Student: The target is the putative toxin MJ0605 from Methanocaldococcus jannaschii, and the binder is a 72-residue minibinder.

Target: MKALLNKDIREEIQALIEIAEENLSAAKILFENKLYRDAVARAYYAIFHSAKALLLTKNLNPKKHAGVIKMFGLYFVNEGYIEEIYGRIITKSYNLRWKADYTTDKPTEEEAESIIYEAEMFVDRIKKALKEIL

Starting design: GLEELAQNPGLDSMAKVADMAKSGELTKKQGLETLSKQLIVYDKSEDDDPEHEHAELQVFLDVFDEYRKENQ

A model of the two together, with the target as the first chain:
């Protein structure tokens, strides 16, 4: 019966995953050019948009960063649908991006490389979950 | 009461809820439920201050982490 998300929501989910993949590609290019602040920000946005896509499967559409992170934690990680490591990844990526955008602390090469790898894992994990739900 | 606090997403209000959960005046579950309601109100607001958002998220995560430790 209610396994059916309407066509508009499914299209939005797919669009968000495409945006996530675009941000991941941008993060890798920025990293190759040693732009670690920007690379970290793009890795975060890859995670952010893919998390938003997953939240739409439960008809959750938070507008703010905190809303996305909290609802992902509460409704996917805490309920056992997504492994706990991904809750740590989204929080880590948010904190790195926040520091990069709002403080003088610079991400290191190692931090940027690590979060890009984790963002790729995260997006792949979300795509797997979406394949099982949709 | 809790319902009145739940409708006020200000940092002072959220910090009060977190303190009540830490002290035992609320259970961690009650604190988390109240903070979650406050965050829904905040998410729909026109407040776009990144420092406020950052601080709110940290308050929520602190209580959320304690709740999960207790329920493992």
């Amino acid at each position: 019966m209610k396994a059916l998300l309407n066509k508009d929501i499914r299209e939005e989910i797919q669009a968000l995953i495409e945006i996530a993949e675009e941000n991941l590609s941008a993060a890798k290019i920025l990293f190759e050019n040693k732009l670690y602040r920007d690379a970290v920000a793009r890795a975060y946005y890859a995670i952010f948009h893919s998390a938003k896509a997953l939240l739409l499967t439960k008809n959750l559409n938070p507008k703010k960063h905190a809303g996305v992170i909290k609802m992902f934690g509460l409704y996917f990680v805490n309920e056992g649908y997504i492994e706990e490591i991904y809750g740590r990844i989204i929080t880590k990526s948010y904190n790195l991006r926040w520091k990069a955008d709002y403080t003088t602390d610079k991400p290191t090469e190692e931090e940027a490389e690590s979060i890009i790898y984790e963002a790729e894992m995260f997006v792949d994990r979300i795509k797997k979950a979406l394949k099982e739900i949709l | 009461g809790l319902e009145e606090l739940a409708q006020n997403p200000g940092l002072d209000s959220m910090a009060k809820v977190a303190d009540m959960a830490k002290s035992g005046e609320l259970t961690k579950k009650q604190g988390l439920e109240t903070l979650s309601k406050q965050l829904i109100v905040y998410d729909k607001s026109e407040d776009d201050d990144p420092e406020h958002e950052h601080a709110e998220l940290q308050v929520f995560l602190d209580v959320f982490d304690e709740y999960r430790k207790e329920n493992q």

How does the binder sit?

Tutor: Its fourth helix lies along the target's helices, touching Ala66, Lys70, Leu74, Tyr94 and Trp98. Its third helix and the following loop meet the target's loop at Pro62 to Lys64. All structures and outcomes here are computed, not measured. Each round makes substitutions in the parent, the best binder so far.

Student: The first round makes H54I and Y67T. Binder His54 hydrogen-bonds to target Tyr94 and rests on Trp98, while binder Tyr67 grazes target Asn78. What's the verdict?

Tutor: Unfavourable, with much weaker predicted binding and no reliable placement on the target. Isoleucine cannot make histidine's side-chain hydrogen bond, but either substitution could be responsible.

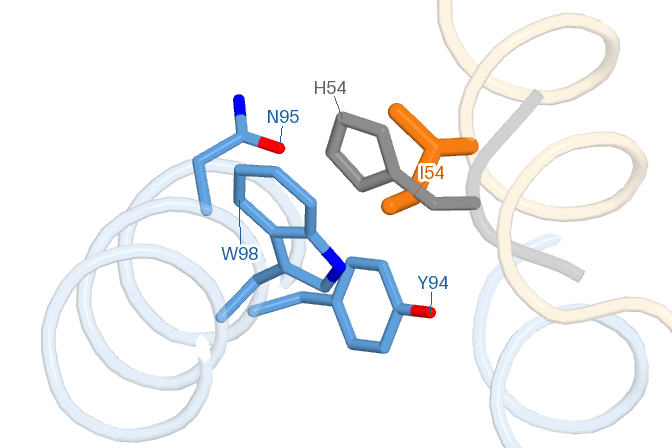
H54I beside target Tyr94, Asn95 and Trp98, with the old side chain gray, the new one orange and target residues blue. Only one of the repeated predictions is pictured each time, with dashes for its possible hydrogen bonds; some don't hold up in repeat predictions, and the text doesn't count them.

Student: Binder Arg68 forms a salt bridge with target Glu84. Rate R68K: helps, hurts, or neutral?

Tutor: Neutral in the prediction, so the parent stays. Lysine keeps the bridge, suggesting that either positive side chain serves in this design.

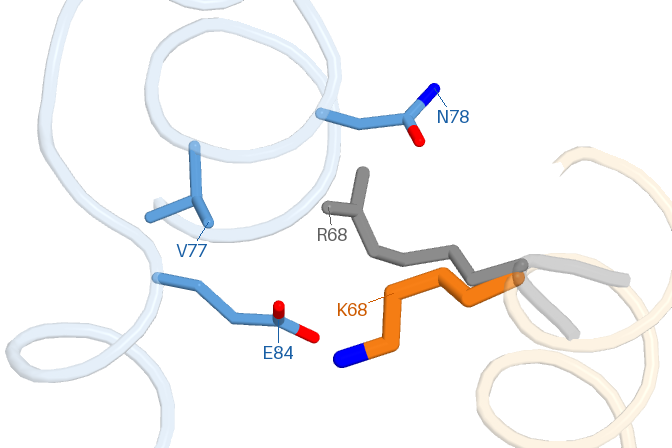
R68K near target Val77, Asn78 and Glu84.

Student: Binder Phe60 lies against target Lys70 and Leu74, and binder Phe64 against Gly73, Leu74 and Asn78. With F60W and F64Y, would binding remain the same?

Tutor: No, it is predicted to increase greatly, and this becomes the parent. Trp60 covers the same residues with a larger ring, while Tyr64 gains a hydrogen bond to the target's Gly73 backbone. Binder Glu56 also pairs with target Lys70. Broader packing and the added hydroxyl may both help.

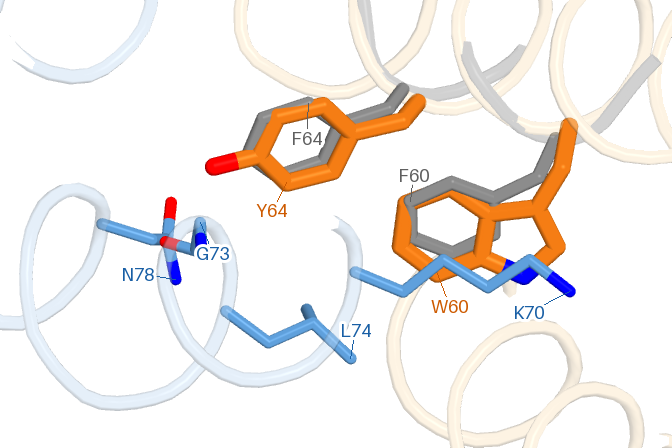
F60W and F64Y with target Lys70, Gly73, Leu74 and Asn78.

Student: E56F replaces that partner of target Lys70. Should it bind worse than the parent?

Tutor: Yes, far worse by prediction. Phe56 finds no lasting contact, so the likely cost is a salt bridge given up for nothing.

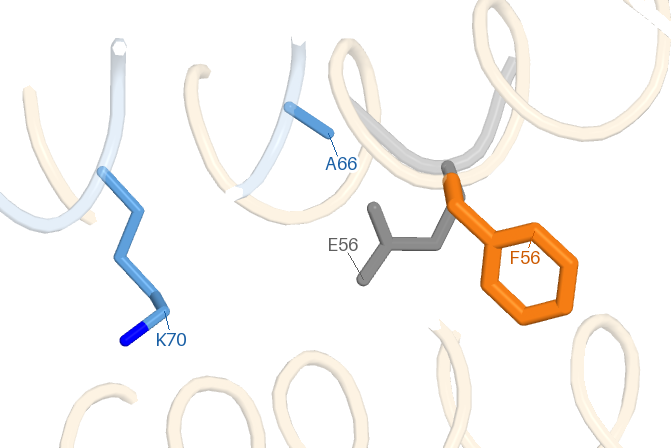
E56F near target Ala66 and Lys70.

Student: Binder Leu57 nestles among target Ala66, Ile69, Lys70 and Tyr94. Does L57E weaken the interaction?

Tutor: Yes, severely in the prediction, and the complex has no dependable arrangement. Burying a carboxylate in this largely nonpolar pocket probably costs too much, since it must shed its water.

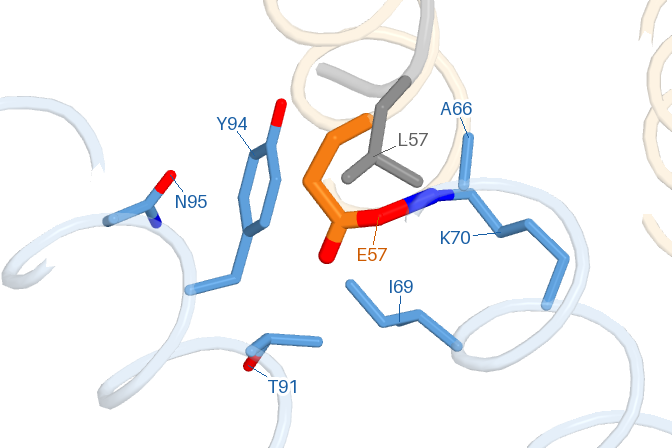
L57E among target Ala66, Ile69, Lys70 and Tyr94.

Student: In the parent, Ser36 hydrogen-bonds to target Tyr75, and Arg68 engages target Asn78 as well as Glu84. What's the verdict on S36Y with R68L?

Tutor: Unfavourable, with far weaker binding expected. Tyr36 leans on target Lys70 and Met71 but loses the hydrogen bond, and Leu68 only brushes Glu84. The new packing apparently cannot repay the lost polar contacts.

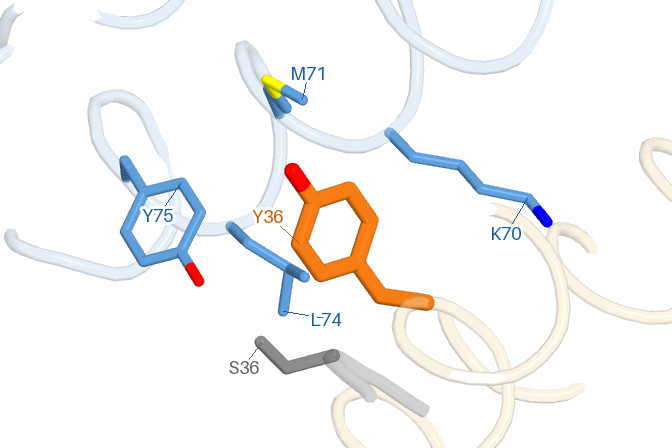
S36Y near target Lys70, Met71, Leu74 and Tyr75.

Student: Rate W60Y with R68K. Binder Trp60 covers target Lys70 and Leu74, and binder Arg68 still holds Asn78 and Glu84.

Tutor: The pair hurts predicted binding badly. Tyr60 no longer reaches Leu74, and Lys68 hardly meets either partner. Lysine was tolerated earlier, but this parent's arginine also bonds to Asn78, so both substitutions remain suspects.

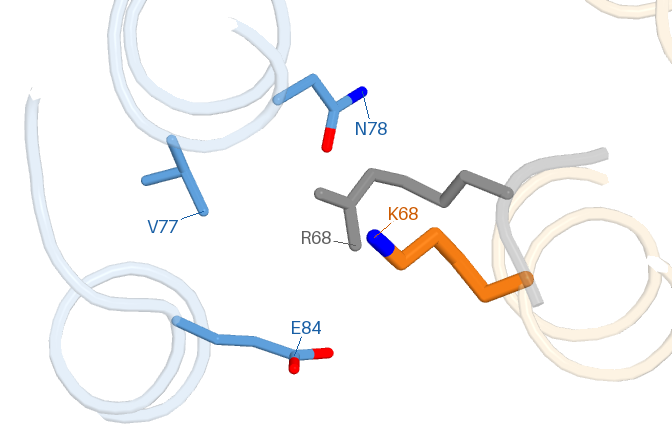
R68K beside target Val77, Asn78 and Glu84.

Student: Binder Glu53 hydrogen-bonds to the backbone of target His65 and Ala66. If E53F were the only difference, would binding remain the same?

Tutor: No, it is predicted to fall sharply, with no trustworthy binding pose. Backbone NH groups at the start of a helix suit a carboxylate, and a phenyl ring probably leaves them unsatisfied.

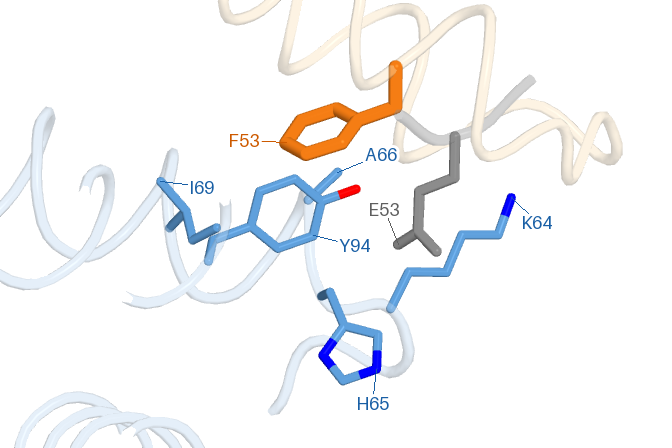
E53F near target Lys64, His65, Ala66 and Tyr94.

Student: Binder Ile40 just skims target Met71, and binder His52 has no stable contact. Should I40D with H52K bind worse?

Tutor: No, it should bind better, and it becomes the parent. Asp40 forms a salt bridge with target Lys70, which binder Glu56 releases. Lys52 stays clear of the target. The new bridge is the plausible cause, though Lys52 could contribute indirectly.

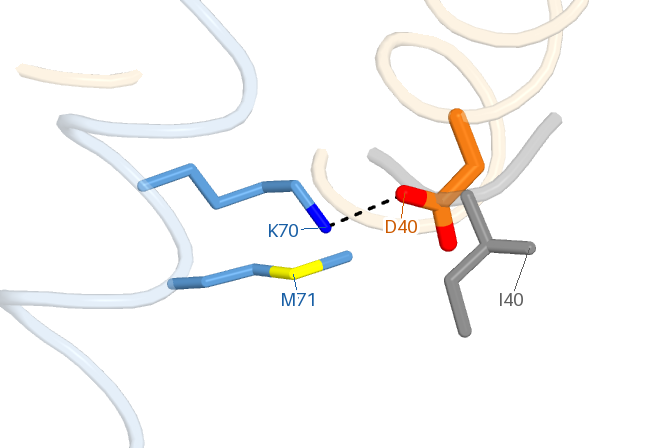
I40D beside target Lys70 and Met71.

Student: D40Q changes that bridging residue, and L57M changes the leucine against target Ala66, Ile69 and Tyr94. Do they weaken the interaction?

Tutor: Yes, the predicted loss is large. Gln40 offers Lys70 only a hydrogen bond, while Met57 keeps leucine's neighbours. The missing charge may matter, as may methionine's greater flexibility.

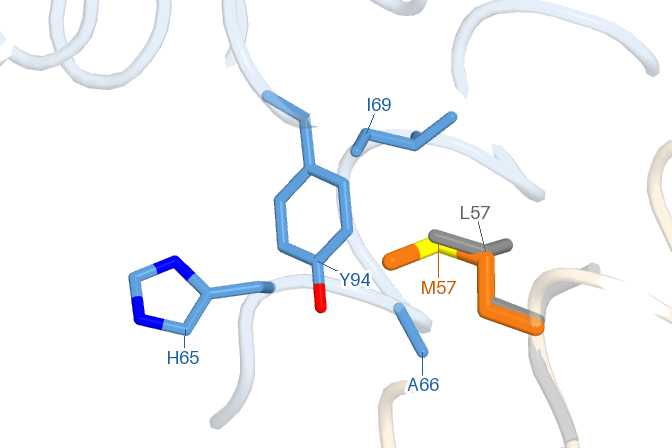
L57M among target His65, Ala66, Ile69 and Tyr94.

Student: Binder Glu56 now has no regular partner on the target. What's the verdict on E56I?

Tutor: Favourable: predicted binding improves, and this is the new parent. Ile56 makes no steady contact either, so contacts don't explain the gain. Unlike in the E56F round, Asp40 already serves target Lys70, which may make the glutamate dispensable.

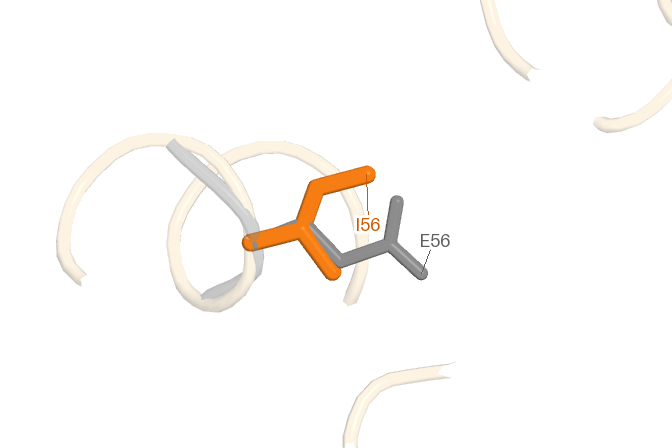
E56I, with no target residue close enough to be drawn.

Student: Rate E53D with L57F. Binder Glu53 holds the target's His65 and Ala66 backbone, and binder Leu57 fills its pocket.

Tutor: They hurt predicted binding greatly. Asp53 leaves the backbone and bonds to target Tyr94, while Phe57 extends to target Thr91. Aspartate may be too short, or the ring too bulky, or both.

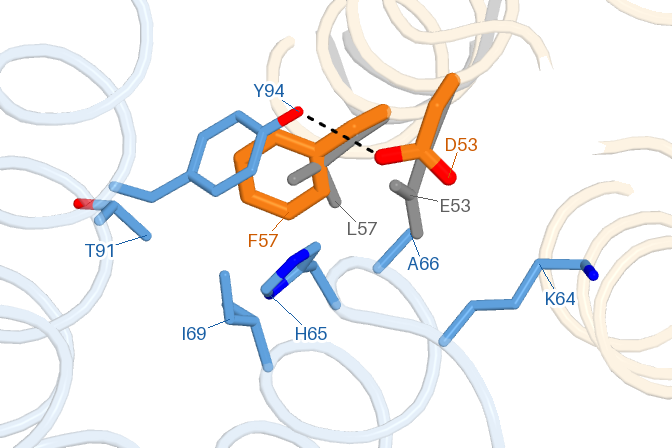
E53D and L57F with target His65, Ala66, Ile69, Thr91 and Tyr94.

Student: Binder Tyr42 lies against target Lys64 and hydrogen-bonds to it through its own backbone. With Y42Q, would binding remain the same?

Tutor: No, it is expected to decrease. Gln42 keeps the backbone bond but loses the packing, suggesting that the ring usefully covers the lysine's hydrocarbon stretch.

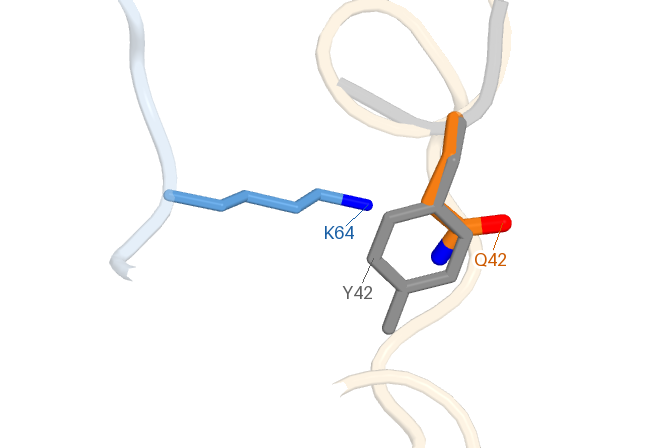
Y42Q beside target Lys64.

Student: Binder Pro9 sits in a loop without lasting target contact, and binder Trp60 spans target Lys70 and Leu74. Should P9Y with W60Y bind worse?

Tutor: Yes, it is predicted to be worse than the parent. Tyr9 gains no contact, and Tyr60 again misses Leu74. That recurring loss points to tryptophan's reach, although W60Y is never tried alone.

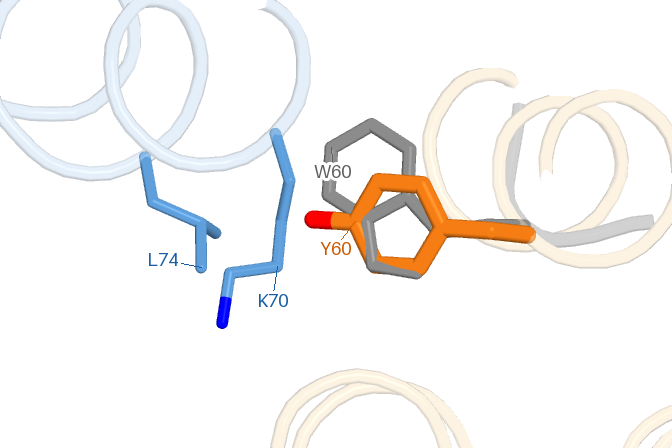
W60Y beside target Lys70 and Leu74.

Student: Binder Asp43 touches target Pro62 and Lys63 and bonds to the backbone of Lys63 and Lys64. Binder Tyr67 only grazes target Asn78. Do D43Q and Y67N weaken the interaction?

Tutor: Yes, the computed interaction weakens. Gln43 keeps the bond to Lys63 but loses the one to Lys64, and Asn67 has no steady contact. A compact carboxylate probably fits this loop better, though losing Tyr67 may also count.

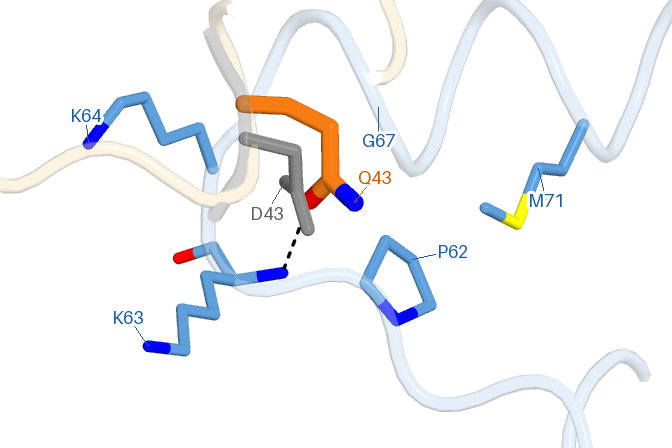
D43Q near target Pro62, Lys63, Lys64 and Gly67.

Student: What's the verdict on E53Y, replacing the binder glutamate that bonds to the backbone of target His65 and Ala66?

Tutor: Unfavourable, with much weaker predicted binding. Tyr53 still bonds to that backbone and also presses on target Lys64, but binder Asp43 and Tyr42 lose some of their hold on the nearby loop. As with phenylalanine, an uncharged, bulky ring seems a poor stand-in for glutamate.

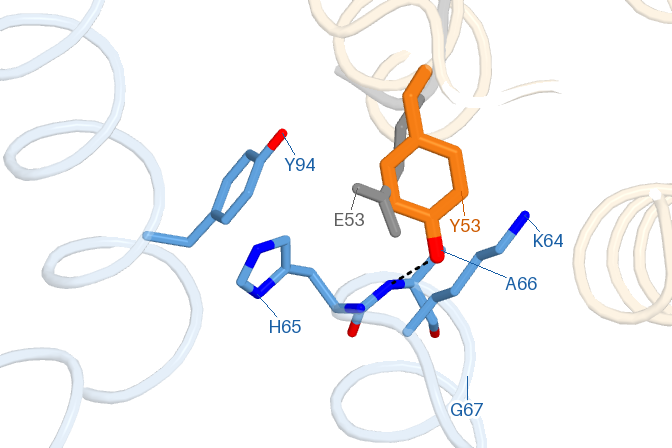
E53Y with target Lys64, His65, Ala66 and Tyr94.

Student: Which design comes out best overall?

Tutor: The one carrying I40D, H52K, E56I, F60W and F64Y. It is predicted to bind far better than the start, with a confidently modelled interface.

Final design: GLEELAQNPGLDSMAKVADMAKSGELTKKQGLETLSKQLDVYDKSEDDDPEKEHAILQVWLDVYDEYRKENQ

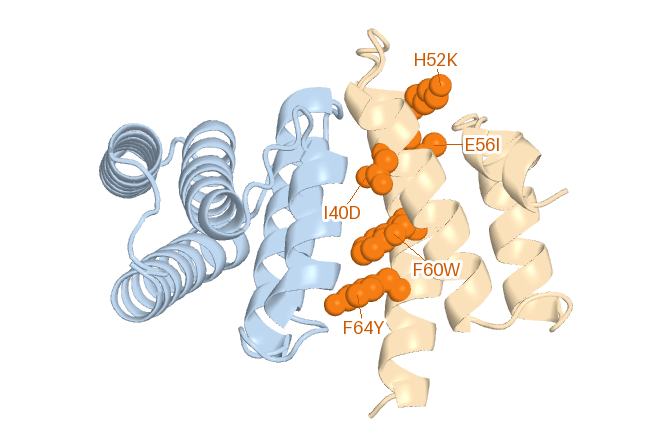
The final complex, with the target pale blue, the binder pale orange and the side chains that differ from the start as orange spheres.

Student: So what does this target want from a binder?

Tutor: The predictions favor a nonpolar centre with well-placed charges around it. On the binder, they favor leucine at 57 against target Ala66, Ile69 and Tyr94, and glutamate at 53 for the His65 and Ala66 backbone. Tryptophan at 60 and tyrosine at 64, which arrived together, cover target Leu74, with the tyrosine bonding to Gly73.

Target Lys70 appears to want an acidic partner, supplied by binder Asp40, after which position 56 can be isoleucine. Binder Tyr42 and Asp43 hold the target's Lys64 loop, and binder Arg68 reaches Asn78 and Glu84. Binder His54 lies against Tyr94 and Trp98, though its evidence, like that for positions 40, 43 and 60, comes from paired substitutions.

The predictions argue against a charge at 57, an aromatic ring at 53, losing the ring at 42, and taking away a salt bridge to target Lys70 without supplying another.